# Designing a minibinder for a Streptomyces helix-turn-helix protein

The target was a Streptomyces protein with a cro/C1-type helix-turn-helix domain. The site lay mostly in its C-terminal half, where helices and loops presented nonpolar side chains bordered by arginines and glutamates.

Target sequence: MRRNEQERKNTPEGGLREFARWFSDRLTALGYDVSGPRSGGRGDFAKRAGVSSATVSRIINEVSVPRPDVLAAMAPTLGVSLGELLVRSGWATEEELTRTAPPAEGGRRITAEEAALLLGITDQQRLQLFVTFVTEMQRQEAQNSTDNDR

Starting binder, three helices and 73 residues: SEAEYYSRRAEEYRDRIRELLPLVSPEQRTLVIAGRALATTLLEEGKSGKPEKFEEADRLFQATVELAEELAS

The predicted pose of the binder on its target:
């Protein structure tokens, strides 16, 4: 089976091994010894990031790509933006998150709450996750635009 | 398998979203991306032993495509 751009574009499943390698390398660069289950660095990172040590081990062992809320929790301790984590994990592409021109004219605009209604999101936990995710991504987009405008 | 069926459908939805996202304003793209992410999360829950989540994921993917079409128009 051919592994190419298509597999890596917009699916977390396509980037699992690469994310795990980057994550392990990043933790090592930050001083966490993640070389083995008894080295302690996985638990130390988990405690500092506010996630479970099982979550850290699942990433390192290539079991699963973390969900966006887990990525948001880890971002400060990893020392990278949520946007970078979304790209590395395959939840988004860099192009999807980068603003390269002034806002388009005449585009339809709706709120996150209106979008949730259109999407049929009725569960309060899912609604909160959706709104939080949108809000955080929009914060990252505003930062990128400000930096580039100068 | 059920997981394979719904994963293939998810790829079809993702392909359509990829076509639509460049037509959506940058500020509004985050709504589509968030919908896709939530649908993907539901798909993974289906794979982890909650098979009722597969249909929920599929509905949310379809609604996300429809949202993207609305925002692109």
């Amino acid at each position: 089976m051919r592994r190419n751009e298509q597999e890596r574009k917009n699916t977390p499943e396509g980037g699992l091994r690469e994310f795990a390698r980057w994550f392990s390398d990043r933790l090592t660069a930050l001083g966490y010894d993640v070389s083995g289950p008894r080295s302690g660095g996985r638990g130390d990172f988990a405690k500092r990031a506010g996630v479970s040590s099982a979550t850290v081990s699942r990433i390192i062992n290539e079991v699963s790509v973390p969900r966006p809320d887990v990525l948001a929790a880890m971002a400060p301790t990893l020392g990278v933006s949520l946007g970078e984590l979304l790209v590395r994990s395959g939840w988004a592409t860099e192009e999807e998150l980068t603003r390269t021109a002034p806002p388009a004219e005449g585009g339809r605009r709706i709120t996150a709450e209106e979008a949730a209604l259109l999407l049929g999101i009725t569960d309060q936990q899912r609604l909160q996750l959706f709104v939080t995710f949108v809000t955080e991504m929009q914060r990252q987009e505003a930062q990128n635009s400000t930096d580039n405008d100068r | 398998s059920e997981a394979e069926y719904y994963s293939r459908r998810a790829e079809e939805y993702r392909d359509r979203i990829r076509e639509l996202l460049p037509l959506v304003s940058p500020e509004q793209r985050t709504l589509v991306i968030a919908g896709r992410a939530l649908a993907t999360t539901l798909l993974e829950e289906g794979k982890s032993g909650k098979p009722e989540k597969f249909e929920e994921a599929d509905r949310l993917f379809q609604a996300t495509v429809e949202l993207a079409e609305e925002l692109a128009s």

All structures and binding effects here were inferred by computation, not observed. Each mutant was compared with the template, meaning the best design up to that point.

## The central helix and its neighbors

The first mutant had glutamate in place of Arg14, glutamine in place of Ala37 and valine in place of Leu60. The old residues touched the target's Thr11, Trp91 and Phe133, and Leu119, respectively. Given these replacements, the binder was predicted to bind far worse. No reliable pose emerged. Crowding a polar glutamine against aromatic rings may have hurt, though any of the three could have been responsible.

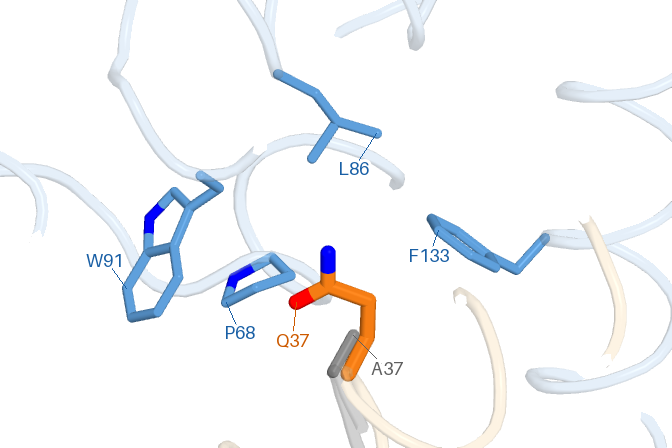
Glutamine in place of Ala37 near the target's Trp91 and Phe133, with the old side chain gray, the new one orange and target residues blue. Dashes in these pictures mark polar contacts in a single prediction; some don't hold up in repeat predictions, and the text doesn't count them.

Next came leucine in place of Thr41, which touched the target's Arg67, and asparagine in place of Lys53, which sat near the target's like-charged Arg126. The binder bearing both was predicted to stick better, and it became the template. Leu41 lay against the target's Trp91, and Asn53 hydrogen-bonded to Arg126. Added nonpolar contact, relief of repulsion or both could explain the gain.

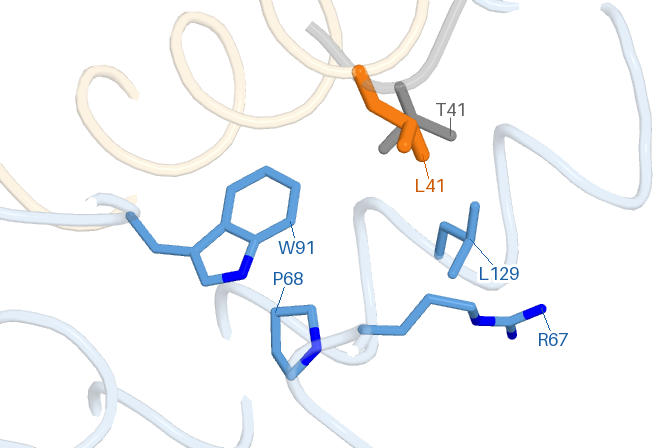
Leucine in place of Thr41, with the target's Arg67, Pro68, Trp91 and Leu129.

Another mutant had arginine in place of Ile33, leucine in place of Ala34 and tryptophan in place of Leu42. The originals met the target's Glu96 and Met137, Phe130 and Phe133, and Arg126, respectively. The computed affinity trailed the template's badly. The binder found no convincing position, perhaps because three bulkier side chains overcrowded a close-fitting helix face.

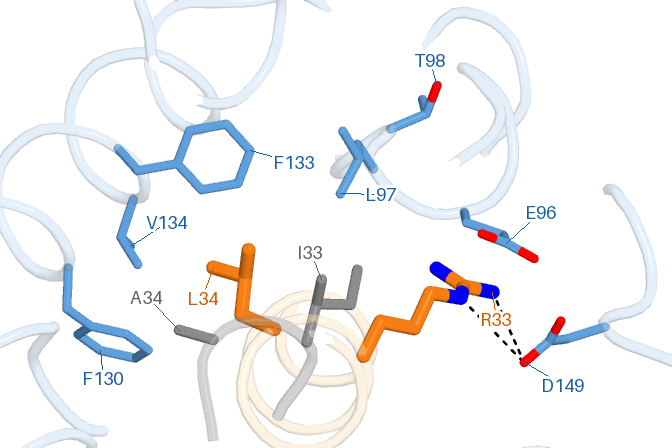
Arginine in place of Ile33 and leucine in place of Ala34, near the target's Glu96, Phe130 and Phe133.

## Along the face of helix 2

Asparagine in place of Gln28 came with alanine in place of Gly35 and isoleucine in place of Leu42. Gln28 touched the target's Arg109 and hydrogen-bonded to its Ile110 backbone, Gly35 grazed its Leu119 and Phe130, and Leu42 met its Arg126. For this mutant, predicted affinity improved, making it the new template. Asn28 kept the backbone bond, Ile42 stayed on Arg126, and Ala35 settled against Leu119. Alanine may have filled a gap and steadied the helix, but its contribution was not isolated.

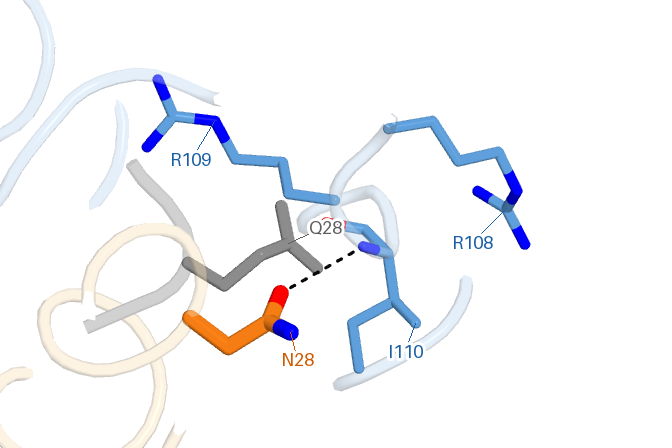
Asparagine in place of Gln28, beside the target's Arg108, Arg109 and Ile110.

Then came histidine in place of Arg36, which formed a salt bridge with the target's Glu96, and alanine in place of Leu41, which lay against the target's Arg67 and Trp91. In the model, the pair appeared to leave the binder far worse at binding. Neither new residue held a lasting contact, probably because both were too short and histidine is mostly uncharged.

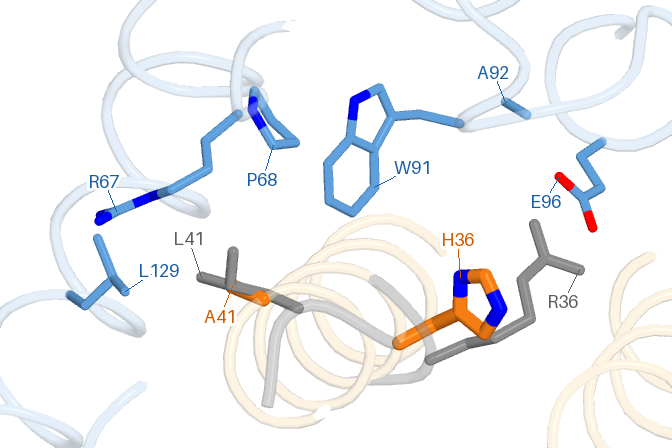
Histidine in place of Arg36 and alanine in place of Leu41, near the target's Arg67, Trp91 and Glu96.

Valine in place of Ala37, a residue resting against the target's Trp91 and Phe133, was tried alone. It was computed to be favorable for binding and entered the template. Val37 retained Phe133 and exchanged Trp91 for the target's Pro68 and Leu86, suggesting that a small branched side chain filled this nonpolar hollow more fully.

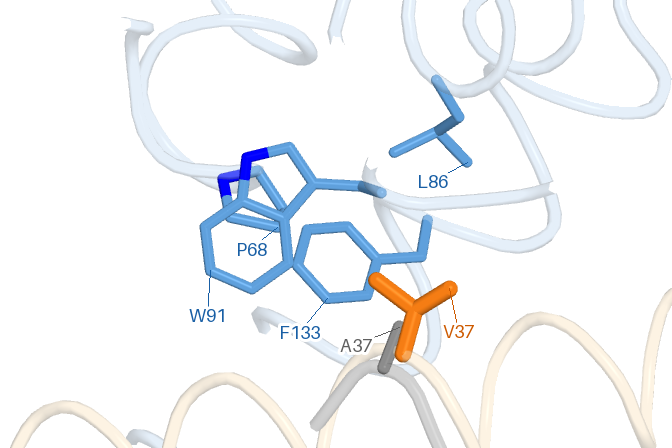
Valine in place of Ala37, among the target's Pro68, Leu86, Trp91 and Phe133.

The next mutant had lysine in place of Arg36, which bonded to the target's Glu96 and Trp91 backbone, and glutamine in place of Glu45, by then salt-bridged to the target's Arg126. With these, the binder was expected to bind worse. Lys36 kept the salt bridge but lost the backbone bond, while Gln45 made only a hydrogen bond to Arg126. Either loss could have mattered.

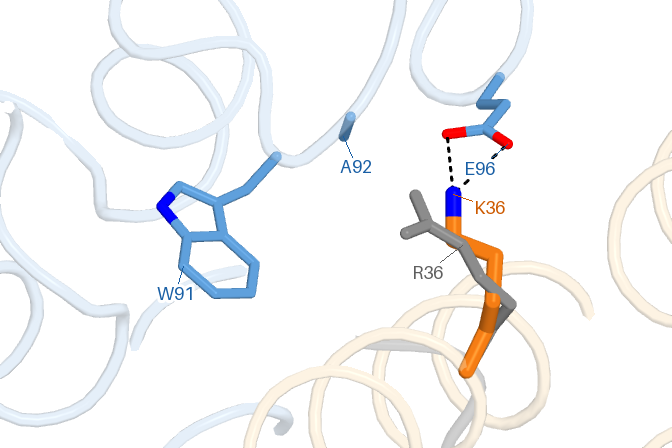
Lysine in place of Arg36, with the target's Trp91, Ala92 and Glu96.

Alanine in place of Ser25 was paired with aspartate in place of Arg29. Ser25, in a binder loop, touched the target's Pro103, while Arg29 hydrogen-bonded to the target's Thr100 and Thr98 backbone. The binder bearing this pair was predicted to stick far less well. Neither replacement kept a stable contact, and the binder's Glu27 lost its salt bridge to the target's Arg109. Aspartate cannot donate arginine's hydrogen bonds, which may have loosened this end of the interface.

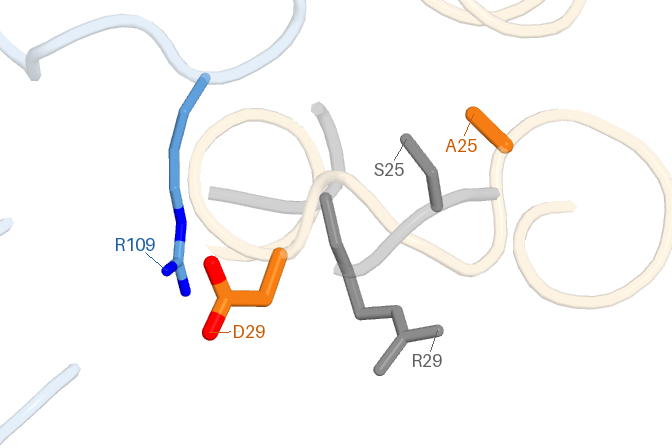
Aspartate in place of Arg29 and alanine in place of Ser25, with the old binder laid onto the new pose and the target's Arg109 shown.

## Helix 3 and the contacts around the core

Valine in place of Ala63 altered a helix 3 residue touching the target's Leu119. The modelled affinity roughly equaled the template's, so the alanine stayed. Val63 met the same leucine, and its extra bulk apparently added little.

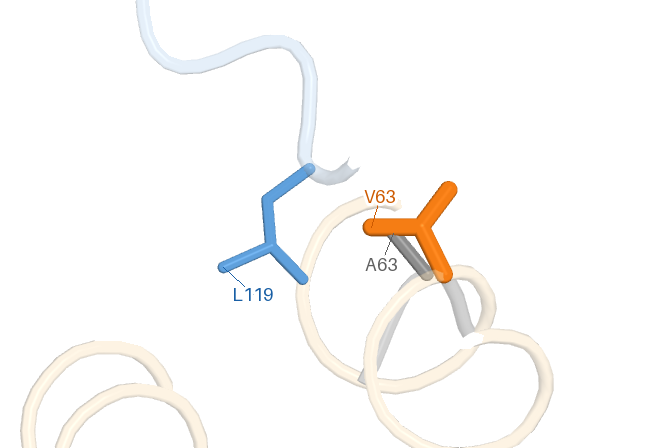
Valine in place of Ala63, next to the target's Leu119.

One mutant combined arginine in place of Glu12, valine in place of Leu21 and aspartate in place of Val37. Glu12 had no lasting partner, Leu21 touched the target's Glu96, and Val37 met the target's Pro68, Leu86 and Phe133. Predicted affinity declined. Arg12 and Val21 held no stable contacts, and Asp37 lay against the target's Trp91 and Phe133. A charge in nonpolar surroundings was a plausible cost, as was the lost contact at position 21.

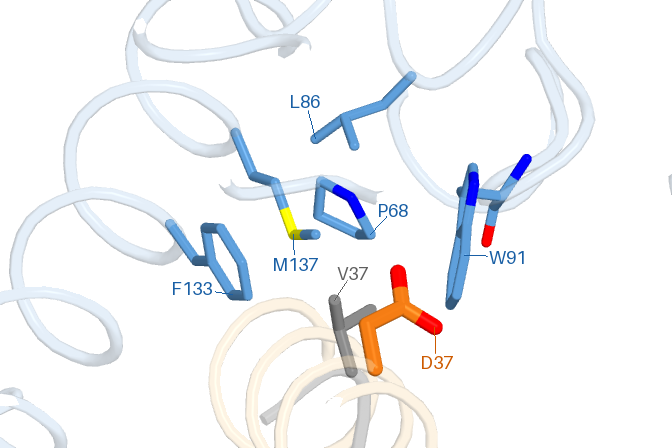
Aspartate in place of Val37, with the target's Pro68, Leu86, Trp91 and Phe133.

Arginine in place of Thr30 changed a residue nestled against the target's Val134, Met137 and Gln138. In the model, it appeared to leave the binder worse at binding. Arg30 gained a salt bridge to the target's Glu141 but left Val134, and the binder's Asn28 and Arg29 each lost a hydrogen bond. The new ion pair seemingly failed to repay that disturbance.

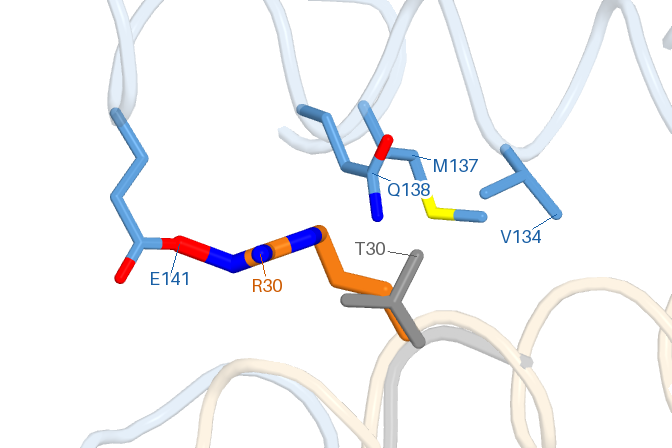
Arginine in place of Thr30, with the target's Val134, Met137, Gln138 and Glu141.

Glutamate in place of Asn53, now only brushing the target's Arg126, accompanied methionine in place of Leu67, which touched the target's Leu118 and Leu119. The pair was computed to be about neutral for binding and was not kept. Met67 additionally reached the target's Ala115. Glu53 formed a salt bridge with Arg126 while the binder's Glu56 lost its own, so one may simply have substituted for the other.

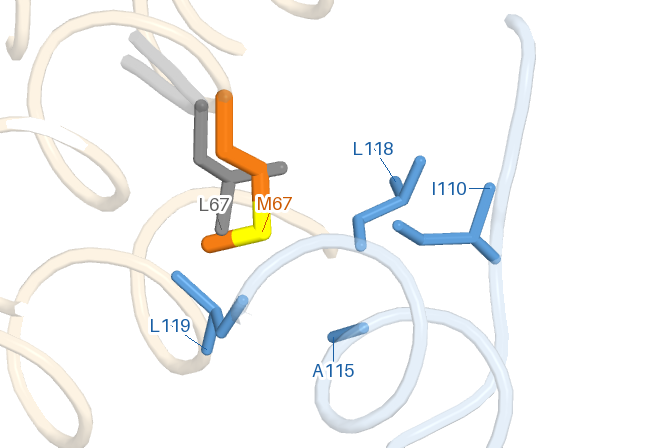
Methionine in place of Leu67, near the target's Ala115, Leu118 and Leu119.

## The nonpolar core and its charged border

Tyrosine in place of Leu31 came with tyrosine in place of Ile33. Leu31 sat among the target's Ile110, Ala112, Ala115 and Val134, and Ile33 against its Leu97 and Met137. Given both, the binder was predicted to bind far worse. The rings touched more of the target, and Tyr31 hydrogen-bonded to its backbone, but the binder's Arg29 lost its bonds to the target's Thr98 and Thr100. The added bulk may have unseated the helix.

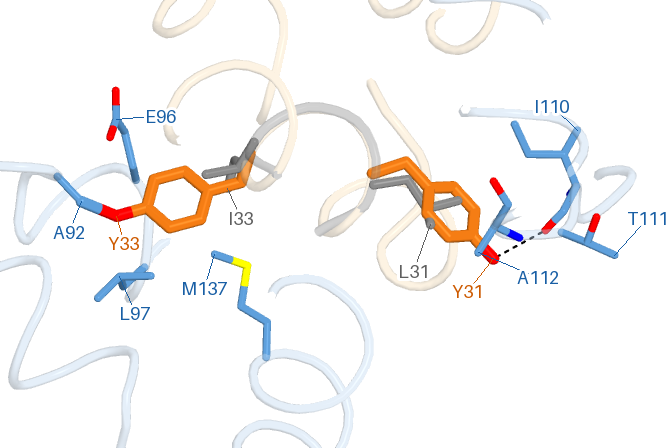
Tyrosines in place of Leu31 and Ile33, near the target's Leu97, Ile110, Ala112 and Met137.

Next was phenylalanine in place of Leu38, which contacted the target's Leu129 and Phe133. The binder bearing it was expected to stick less well than the template. Phe38 kept Leu129 and reached the target's Ile121, Arg126 and Phe130, but left Phe133, while the binder's Thr30 and Leu31 each lost a contact. The ring possibly fitted only at its neighbors' expense.

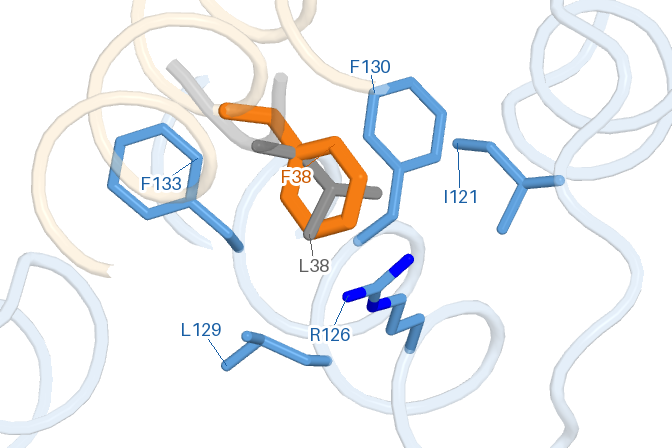
Phenylalanine in place of Leu38, among the target's Ile121, Arg126, Leu129, Phe130 and Phe133.

Threonine in place of Glu44, which touched the target's Trp91, was combined with tyrosine in place of Glu56, a salt-bridge partner of the target's Arg126. The predicted affinity about matched that of the template, which was retained. Thr44 still met Trp91, while Tyr56 lay against Arg126 and hydrogen-bonded to the target's Asp123, perhaps offsetting the lost ion pair.

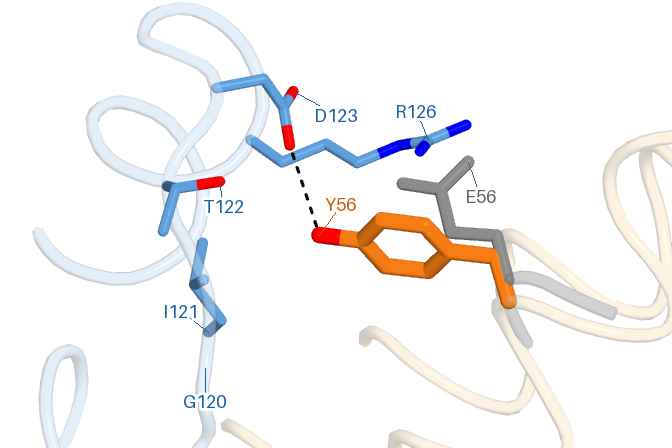
Tyrosine in place of Glu56, near the target's Asp123 and Arg126.

Phenylalanine in place of Arg36 changed the residue linking the target's Trp91 backbone and Glu96. For this mutant, computed affinity fell steeply. Phe36 merely leaned on Glu96, although the binder's Arg18 picked up a salt bridge there. Together with the histidine and lysine mutants, this suggested that the position needed arginine's combination of charge, reach and hydrogen-bond donors.

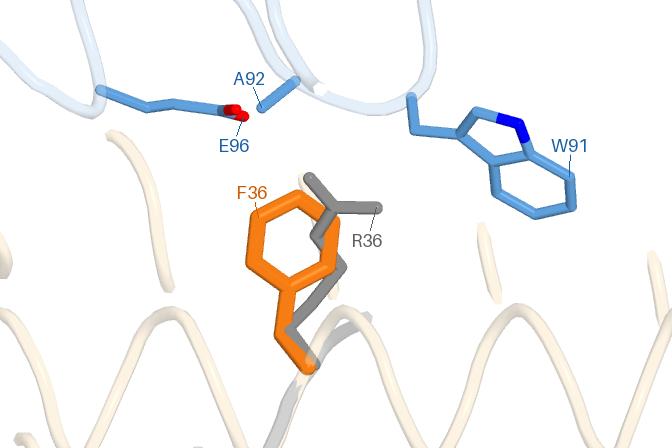
Phenylalanine in place of Arg36, with the target's Trp91, Ala92 and Glu96.

## The interface as a whole

The best design carried Asn28, Ala35, Val37, Leu41, Ile42 and Asn53. It was predicted to bind far better than the starting binder, with a confidently modelled interface.

Final sequence: SEAEYYSRRAEEYRDRIRELLPLVSPENRTLVIAARVLATLILEEGKSGKPENFEEADRLFQATVELAEELAS

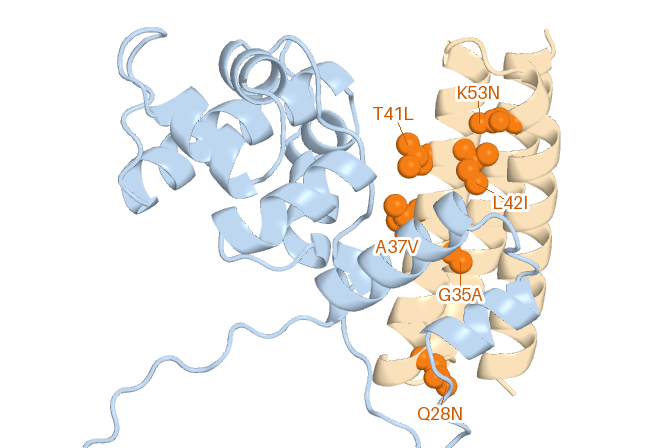
The final complex, with the target pale blue, the binder pale orange and side chains that differ from the start as orange spheres.

The predictions favored an interface carried by helix 2, with small or aliphatic side chains at binder positions 31, 33, 34, 35 and 38, facing the target's Ile110, Leu119, Phe133, Met137 and their neighbors. Valine at 37 was the clearest single gain, and leucine at 41 and isoleucine at 42 belonged to favored combinations. Helix 3 covered the target's Leu119 and tolerated modest nonpolar changes at 63 and 67.

Around that core, the models favored arginine at 36 for the target's Glu96 and Trp91 backbone, probably arginine at 29 for its Thr98 loop, and acidic or neutral partners for its Arg126. They disfavored arginine at 30, aromatic residues at 36 and 38, and combinations that put tyrosines at 31 and 33 or a polar side chain at 37.